# Mutating a minibinder against thiosulfate sulfurtransferase PspE

The target was thiosulfate sulfurtransferase PspE from Gimesia.

Target sequence: MSTIGRNDLQQLLASCSDLKLLEVLPETAYQEYHLRGAINIPLDADFESELSVQCPDKKQTIVVYGLNFECDVSRQALARLSELGYENIYHYEPGKVDWKAAQLPVEYGSAAPTPLEKEQGFLFLISLTQIPLFDLLTI

Starting minibinder: QDFEEELKKAFSKEELERYAREYYENYNKYYGYDPELEEMYKKDPAAFYYYMYQKRYNEYQQQQQ

Predicted complex (target, then binder):
């Protein structure tokens, strides 16, 4: 189990295609915004059953995040994952406030399709965040 | 790292004030009432949030040493 920041998470997302990115906040928080590619498994009574359906491979790389540094929910979810025998867990402890503050890609809503006219979004996000800022963030 | 500037670019003032309110309420629930933090929060909720975010990040970086 390892705690990671925004740069390490970007590297994992680029290098590990079989990664599960889990937001453990309530659905309303997830729908407001979430990291691009994140799935929502709230830390509630259904947490274990949802994990067994969505993350059945306990050897798969899993990244867990919450709102910010004061989010005990993400820390509790980490403990639960370890108890359930998941073997490769990372905690993005600074959370999604940090990710959006860095102008990194986010999505909105539960599963609603985003408008396709924004499909240049990756290149657009690089342009909005200024390429030198991405270089600084990766160093 | 200048988190105040990053937060201002990423979030509206209304969003930052909402985050500040939620953070302050959770902080009081778990750590207890602090009148100095209350005065800071009431004076400028967004500035309170920048302060707490920066303080926590500094502690996080020191723990990694």
């Amino acid at each position: 189990m390892s705690t990671i920041g925004r740069n390490d998470l970007q590297q994992l997302l680029a290098s590990c295609s079989d990664l599960k990115l889990l937001e453990v906040l309530p659905e309303t928080a997830y729908q407001e915004y979430h990291l691009r590619g994140a799935i929502n498994i709230p830390l509630d009574a259904d947490f274990e059953s949802e994990l067994s359906v969505q993350c059945p491979d306990k050897k798969q790389t899993i990244v867990v995040y919450g709102l910010n540094f004061e989010c005990d929910v993400s820390r509790q979810a980490l403990a639960r994952l370890s108890e359930l025998g998941y073997e490769n867990i990372y905690h993005y402890e600074p959370g999604k406030v940090d990710w959006k503050a860095a102008q990194l890609p986010v999505e909105y809503g539960s599963a609603a399709p985003t408008p396709l006219e924004k499909e240049q979004g990756f290149l657009f996000l690089i342009s909005l965040t200024q390429i030198p800022l991405f270089d600084l963030l990766t160093i | 790292q200048d988190f105040e500037e990053e937060l201002k670019k990423a979030f509206s003032k209304e969003e930052l004030e909402r985050y500040a309110r939620e953070y302050y309420e959770n902080y009081n629930k778990y750590y207890g009432y602090d009148p100095e933090l209350e005065e800071m929060y009431k004076k400028d909720p967004a500035a309170f949030y920048y302060y707490m975010y920066q303080k926590r990040y500094n502690e996080y970086q020191q723990q990694q040493q």

All structures and binding outcomes described here were predicted by computation rather than measured.

## Round 1: Tyr30→Arg

Tyr30→Arg, in the binder's helix 2, increased predicted affinity. The tyrosine had no stable partner, whereas arginine formed salt bridges with the target's Glu70 and Asp72 and lay against its like-charged Arg75. Binder Arg56 lost its own bridge to Glu70. A flexible polar side chain may have suited this charged patch better than an aromatic ring. The mutant became the baseline.

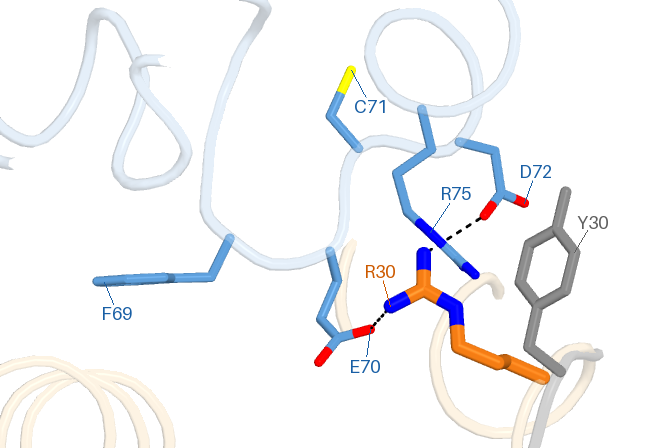
Tyr30→Arg near target Glu70, Asp72 and Arg75, with the old side chain gray, the new one orange and target residues blue. In every panel, a dashed line is a polar contact in that particular model; the text counts only contacts that most of the models share.

## Round 2: Gln1→Lys, Phe3→Ile and Phe11→His

Predicted binding was weaker with these mutations, and they were dropped. The variant could not be placed reliably on the target. In the baseline, binder Gln1 and Phe3 only grazed target Arg6, while the loop residue Phe11 nestled against target Tyr33, Val97 and Lys100. A more polar ring at that site was the likeliest cause, though it was not tested alone.

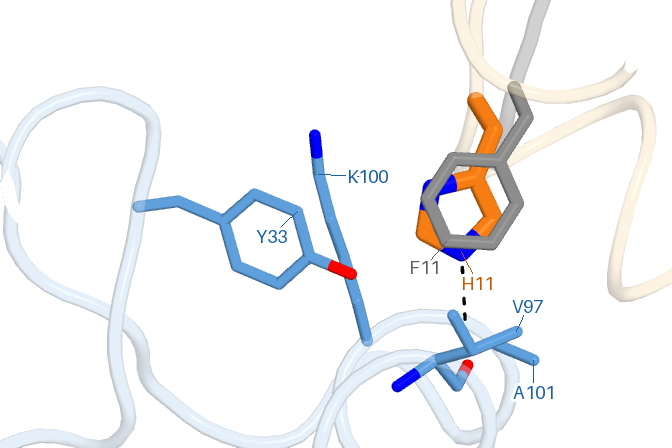
Phe11→His beside target Tyr33, Val97 and Lys100.

## Round 3: Lys9→Arg, Tyr23→Ala and Tyr57→Leu

This combination left predicted affinity about the same, so the baseline stayed. Binder position 9 still brushed target Gln103, Ala23 retained contact with target Glu70 but not Asn68, and Leu57 replaced tyrosine against target Phe69. Neither aromatic ring seemed essential, although new bonds from binder Arg56 to target Phe69 and Glu70 may have compensated.

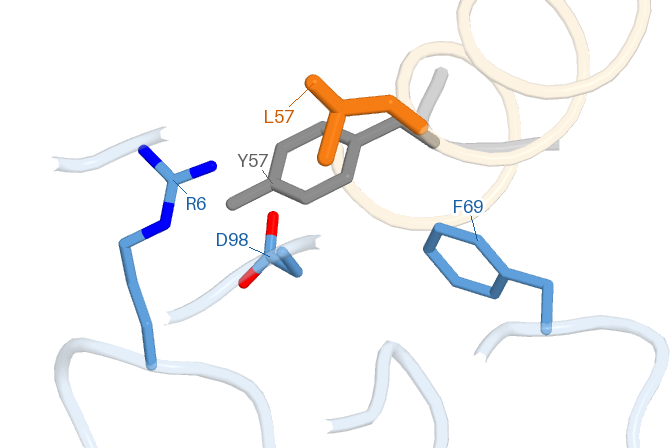
Tyr57→Leu with target Arg6, Phe69 and Asp98.

## Round 4: Arg30→Lys and Tyr60→Thr

Predicted binding hardly changed with this pair, which was not kept. Lys30 bridged to target Glu70 but not Asp72. In the binder's helix 4, Tyr60 had covered target Thr3, Ile4, Gly5 and Phe69, contact that the short threonine mostly gave up. A restored bridge from binder Arg56 to target Glu70 may have offset some of the loss.

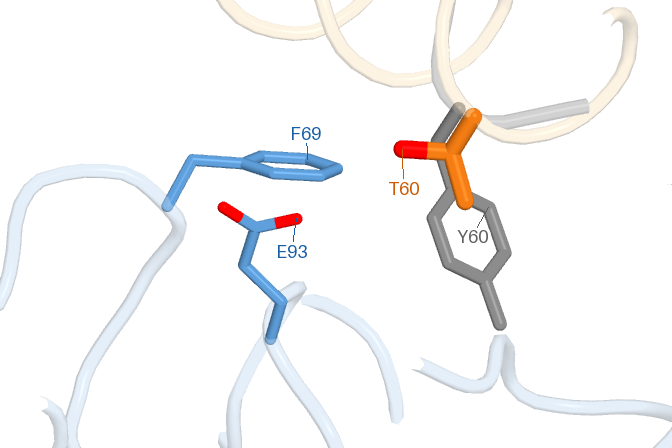
Tyr60→Thr near target Phe69 and Glu93, with the old binder laid onto the new pose.

## Round 5: Glu6→Met and Tyr53→Lys

Together these mutations gave much lower predicted affinity and were discarded. No dependable pose emerged. Binder Glu6 had paired with target Arg6, while Tyr53 had rested on target Phe69 and hydrogen-bonded to Asp98. Lysine could in principle pair with that aspartate but may have been a poor substitute for the ring's flat surface. Either mutation could have been responsible.

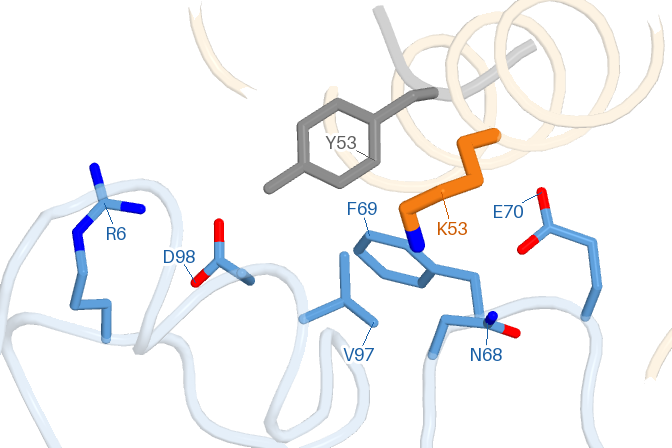
Tyr53→Lys among target Phe69, Val97 and Asp98.

## Round 6: Leu7→Ser, Phe11→Thr and Tyr27→Thr

Predicted affinity decreased sharply with these substitutions, and the baseline stood. The binding pose became uncertain. Binder Phe11 and, more lightly, Leu7 had met the surface around target Val97, while Tyr27 had leaned on target Glu70. Small polar side chains probably removed too much packing. As in round 2, suspicion fell on the loss of Phe11, without proof.

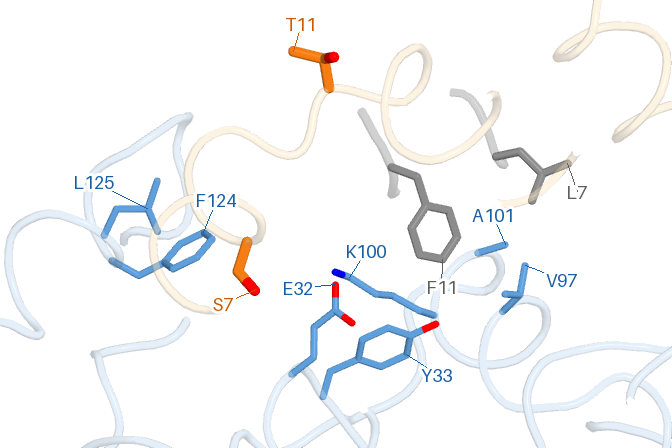
Phe11→Thr and Leu7→Ser near target Tyr33, Val97, Lys100 and Ala101, with the variant laid onto the earlier pose.

## Round 7: Glu6→Ser, Ala10→Lys and Arg56→Lys

This set weakened predicted binding and was dropped. Ser6 exchanged a salt bridge with target Arg6 for a hydrogen bond to the backbone of target Ala101, and Lys10 put a positive charge against target Lys100. Lys56 stayed on target Phe69 but lost the bridge to Glu93. Poorer charge pairing was a plausible cause, although no single mutation could be blamed.

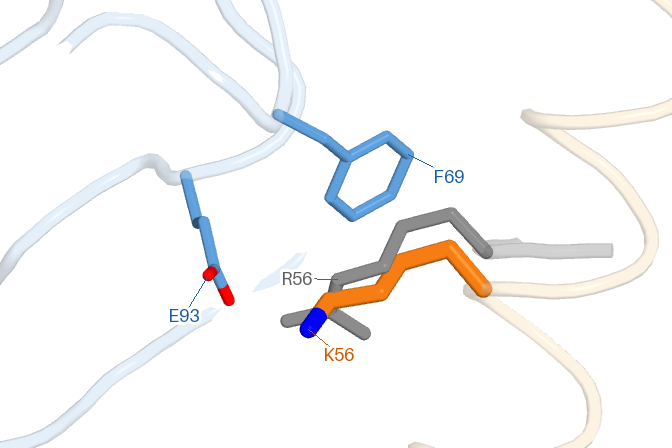
Arg56→Lys beside target Phe69 and Glu93.

## Round 8: Asn26→Ser

Asn26→Ser, in helix 2, made little difference to predicted affinity and was not adopted. Asparagine had hydrogen-bonded to the backbone of target Glu70, whereas the shorter serine only skimmed Glu70 and Asp72. That bond apparently added little, as often happens when water can take its place.

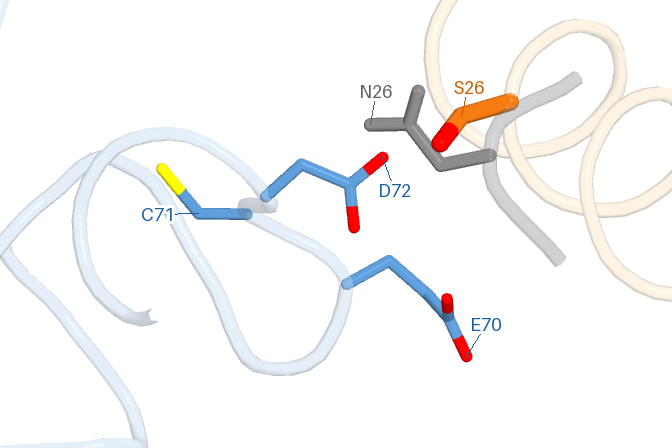
Asn26→Ser next to target Glu70, Cys71 and Asp72.

## Round 9: Arg18→Lys

Predicted binding held steady with Arg18→Lys, also in helix 2, and the baseline was retained. Arginine's salt bridge to target Glu32 disappeared, and lysine found no lasting partner. This charge pair therefore seemed to contribute little.

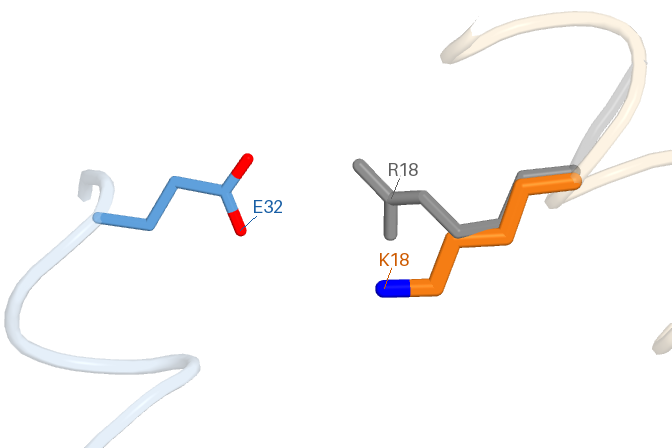
Arg18→Lys near target Glu32.

## Round 10: Tyr23→Asn and Tyr60→Phe

Predicted affinity was much higher with this pair, which entered the baseline. Asn23 kept contact with target Glu70 but not Asn68. Phe60 gave up tyrosine's hydrogen bonds to the backbone of target Ile4 and Gly5, and settled against Thr3, Gly5, Phe69 and Pro94. A fully nonpolar ring may have suited that surface better.

Elsewhere, binder Ala10 and Tyr19 gained hydrogen bonds to target Lys100 and Tyr33, respectively, while binder Glu6 lost its bridge to target Arg6. The credit could not be divided between the mutations.

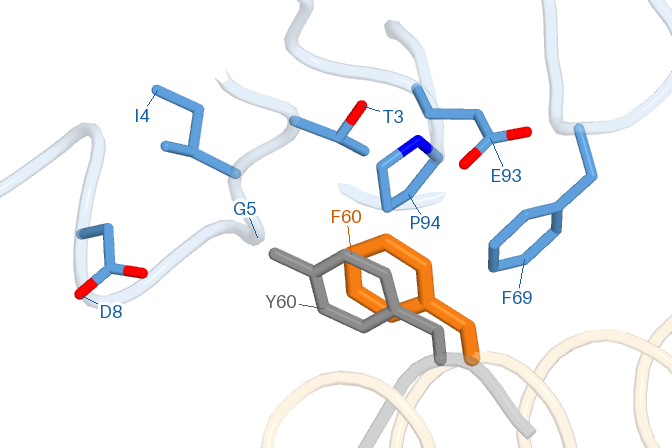
Tyr60→Phe among target Thr3, Gly5, Phe69 and Pro94.

## Round 11: Glu22→Lys, Phe60→Gln and Gln64→Met

These changes made predicted binding far weaker and were rejected. Gln60 hydrogen-bonded to the backbone of target Ile4 but no longer covered Thr3 and Gly5, and Met64 lost glutamine's bond to the backbone of target Thr3. Binder position 22 reversed its charge while still only grazing target Leu67. Lost packing may have mattered, but threonine at position 60 had been tolerated in round 4, so the other mutations remained suspects.

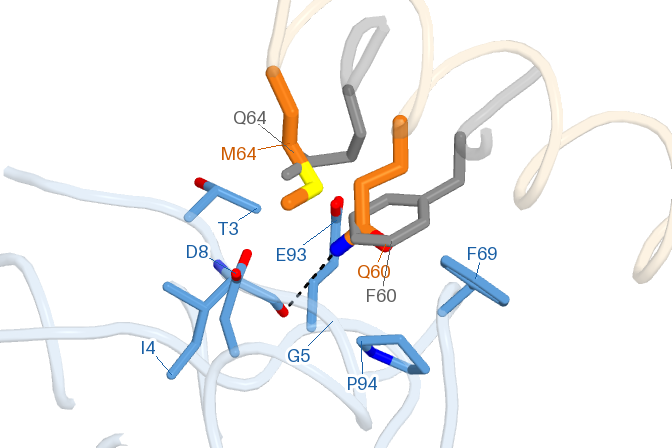
Phe60→Gln and Gln64→Met with target Thr3, Ile4, Phe69 and Pro94.

## Round 12: Arg56→Tyr

Arg56→Tyr, in helix 4, decreased predicted affinity, so arginine stayed. Tyrosine lay against target Phe69 and Glu70 but could not form the salt bridge to Glu93, and binder Phe60 lost contact with target Thr3. Since lysine had also missed that bridge in round 7, the position appeared to benefit from arginine's reach as well as its charge.

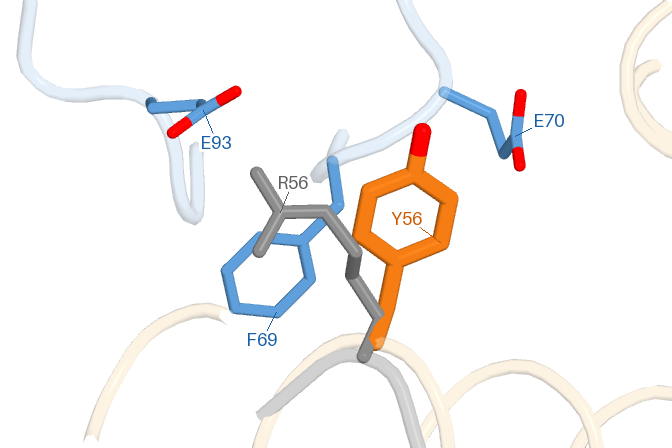
Arg56→Tyr beside target Phe69, Glu70 and Glu93.

## Round 13: Arg30→Gln, Arg56→Asp and Phe60→Met

Predicted affinity was far lower for this variant, which was set aside. With no trustworthy pose, only the old contacts offered clues. The binder's arginines had bridged to target Glu70, Asp72 and Glu93, and Phe60 had rested on target Phe69 and Pro94. Asp56 may have been repelled by this acidic region, though its effect was not isolated.

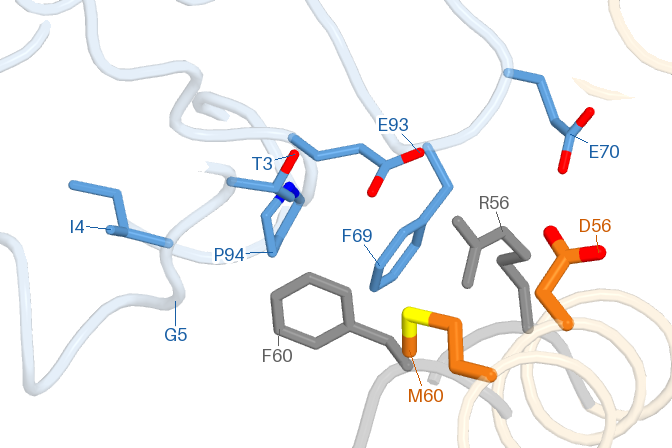
Phe60→Met and Arg56→Asp near target Phe69, Glu93 and Pro94, with the variant laid onto the earlier pose.

## Round 14: Arg30→Asn

With Arg30→Asn, predicted binding was essentially unchanged, and the baseline kept arginine. Asparagine lost the bridges to target Glu70 and Asp72, while binder Arg56 picked up Glu70. The binder's arginines seemed able to cover for each other there, and the gain in round 1 may have come partly from removing tyrosine.

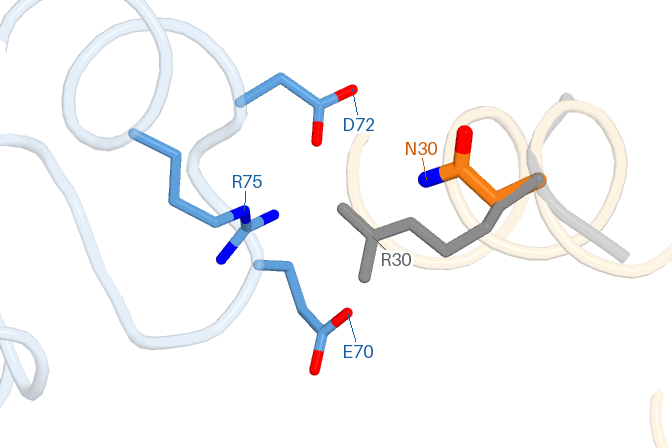
Arg30→Asn with target Glu70, Asp72 and Arg75.

## Round 15: Glu6→Asp, Asn23→His and Tyr24→Leu

Predicted binding was stronger with these mutations, and all were carried forward. Asp6 sat against target Ala101, which glutamate had only brushed. His23 contacted target Glu70 as asparagine had, and binder position 24 had no consistent target contact before or after. Binder Tyr19 lost its hydrogen bond to target Tyr33. The contacts did not clearly explain the gain.

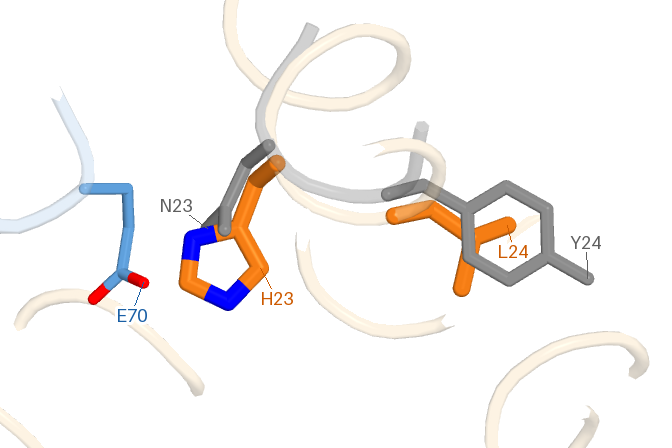
Asn23→His and Tyr24→Leu with target Glu70.

## Round 16: Lys9→Arg

Lys9→Arg, in helix 1, left predicted affinity level and was not retained. Both side chains made only glancing contact with target Gln103, so swapping one positive residue for another probably changed little at this edge of the interface.

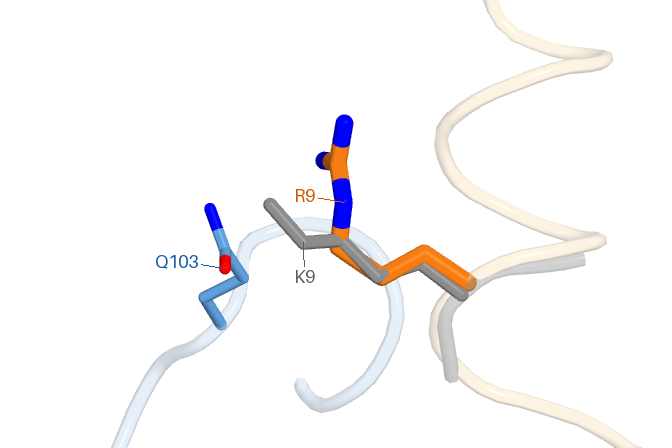
Lys9→Arg near target Gln103.

## Round 17: Ala10→Asp and Tyr19→Lys

A large decrease in predicted affinity followed this pair, and the baseline stood. The complex could not be modelled with confidence. Ala10 had fitted against target Lys100 and bonded to it through the binder's backbone, while Tyr19 had covered target Leu67 and Val97. Aspartate may have crowded a close fit, or lysine may have brought charge onto a hydrophobic surface.

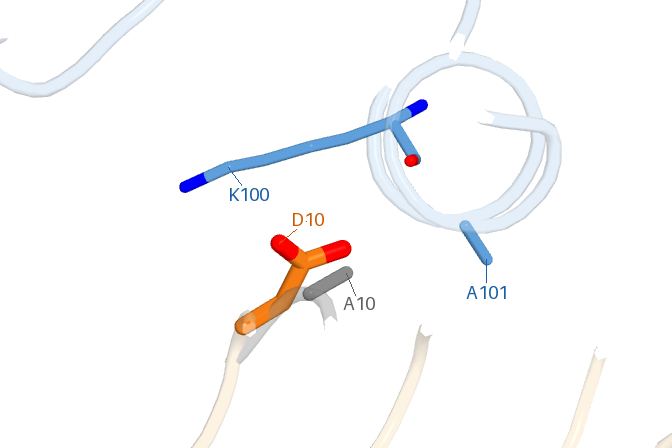
Ala10→Asp beside target Lys100 and Ala101.

## Round 18: Lys9→Ala and Tyr19→Val

Predicted binding became much weaker with these mutations, and neither was kept. Ala9 lost only a faint contact with target Gln103. Val19 still touched target Leu67 but no longer reached Val97. Position 19 was the likelier cause, suggesting that it needed size as well as hydrophobicity.

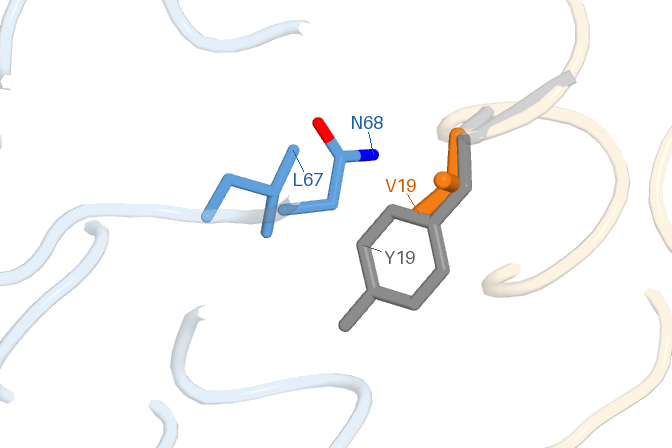
Tyr19→Val near target Leu67 and Asn68, with the old binder laid onto the new pose.

## Round 19: Leu7→Ile, Glu22→Lys and Asn26→Ser

This combination had much lower predicted affinity and was discarded. Ile7 pressed against target Ala101 as binder Asp6 lost that contact, and neither Lys22 nor Ser26 engaged the target steadily. These modest shifts did not account for so large a loss. Asn26→Ser had been neutral alone, whereas Glu22→Lys had also featured in round 11, making the charge reversal a possible cause.

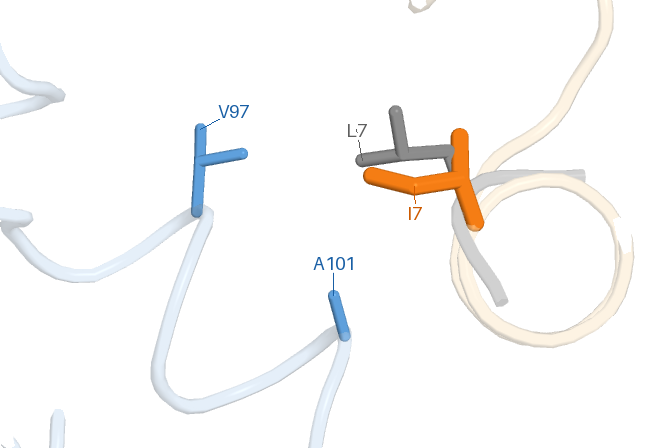
Leu7→Ile beside target Val97 and Ala101.

## The final design: Glu6→Asp, Tyr23→His, Tyr24→Leu, Tyr30→Arg and Tyr60→Phe

The baseline from round 15 was the best design overall, with much higher predicted affinity than the starting minibinder and a confidently modelled interface.

Final sequence: QDFEEDLKKAFSKEELERYAREHLENYNKRYGYDPELEEMYKKDPAAFYYYMYQKRYNEFQQQQQ

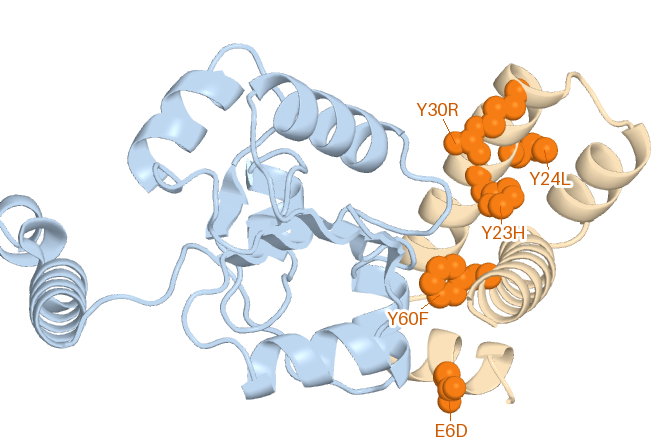
The final complex, with the target pale blue, the binder pale orange and side chains that differ from the start as orange spheres.

## What the predictions favored

The predictions favored a binder that covered two largely nonpolar areas. Around target Val97, binder Phe11 and Tyr19 supplied large aromatic side chains, Tyr53 added a hydrogen bond to target Asp98, and small Ala10 fitted against target Lys100. Around target Phe69 and Pro94, the best designs used phenylalanine at binder position 60, with arginine at 56 reaching target Glu93.

Binder position 30, facing target Glu70 and Asp72, favored a polar side chain but did not require a salt bridge. Binder positions 9, 18, 23, 26 and 57 tolerated some substitution.

The predictions argued against replacing binder Arg56, shrinking Phe11 or Tyr19, adding charge at positions 10, 19 or 53, and reversing the charge of Glu22. Except for Arg56, these cautions rested on mutations made in combination.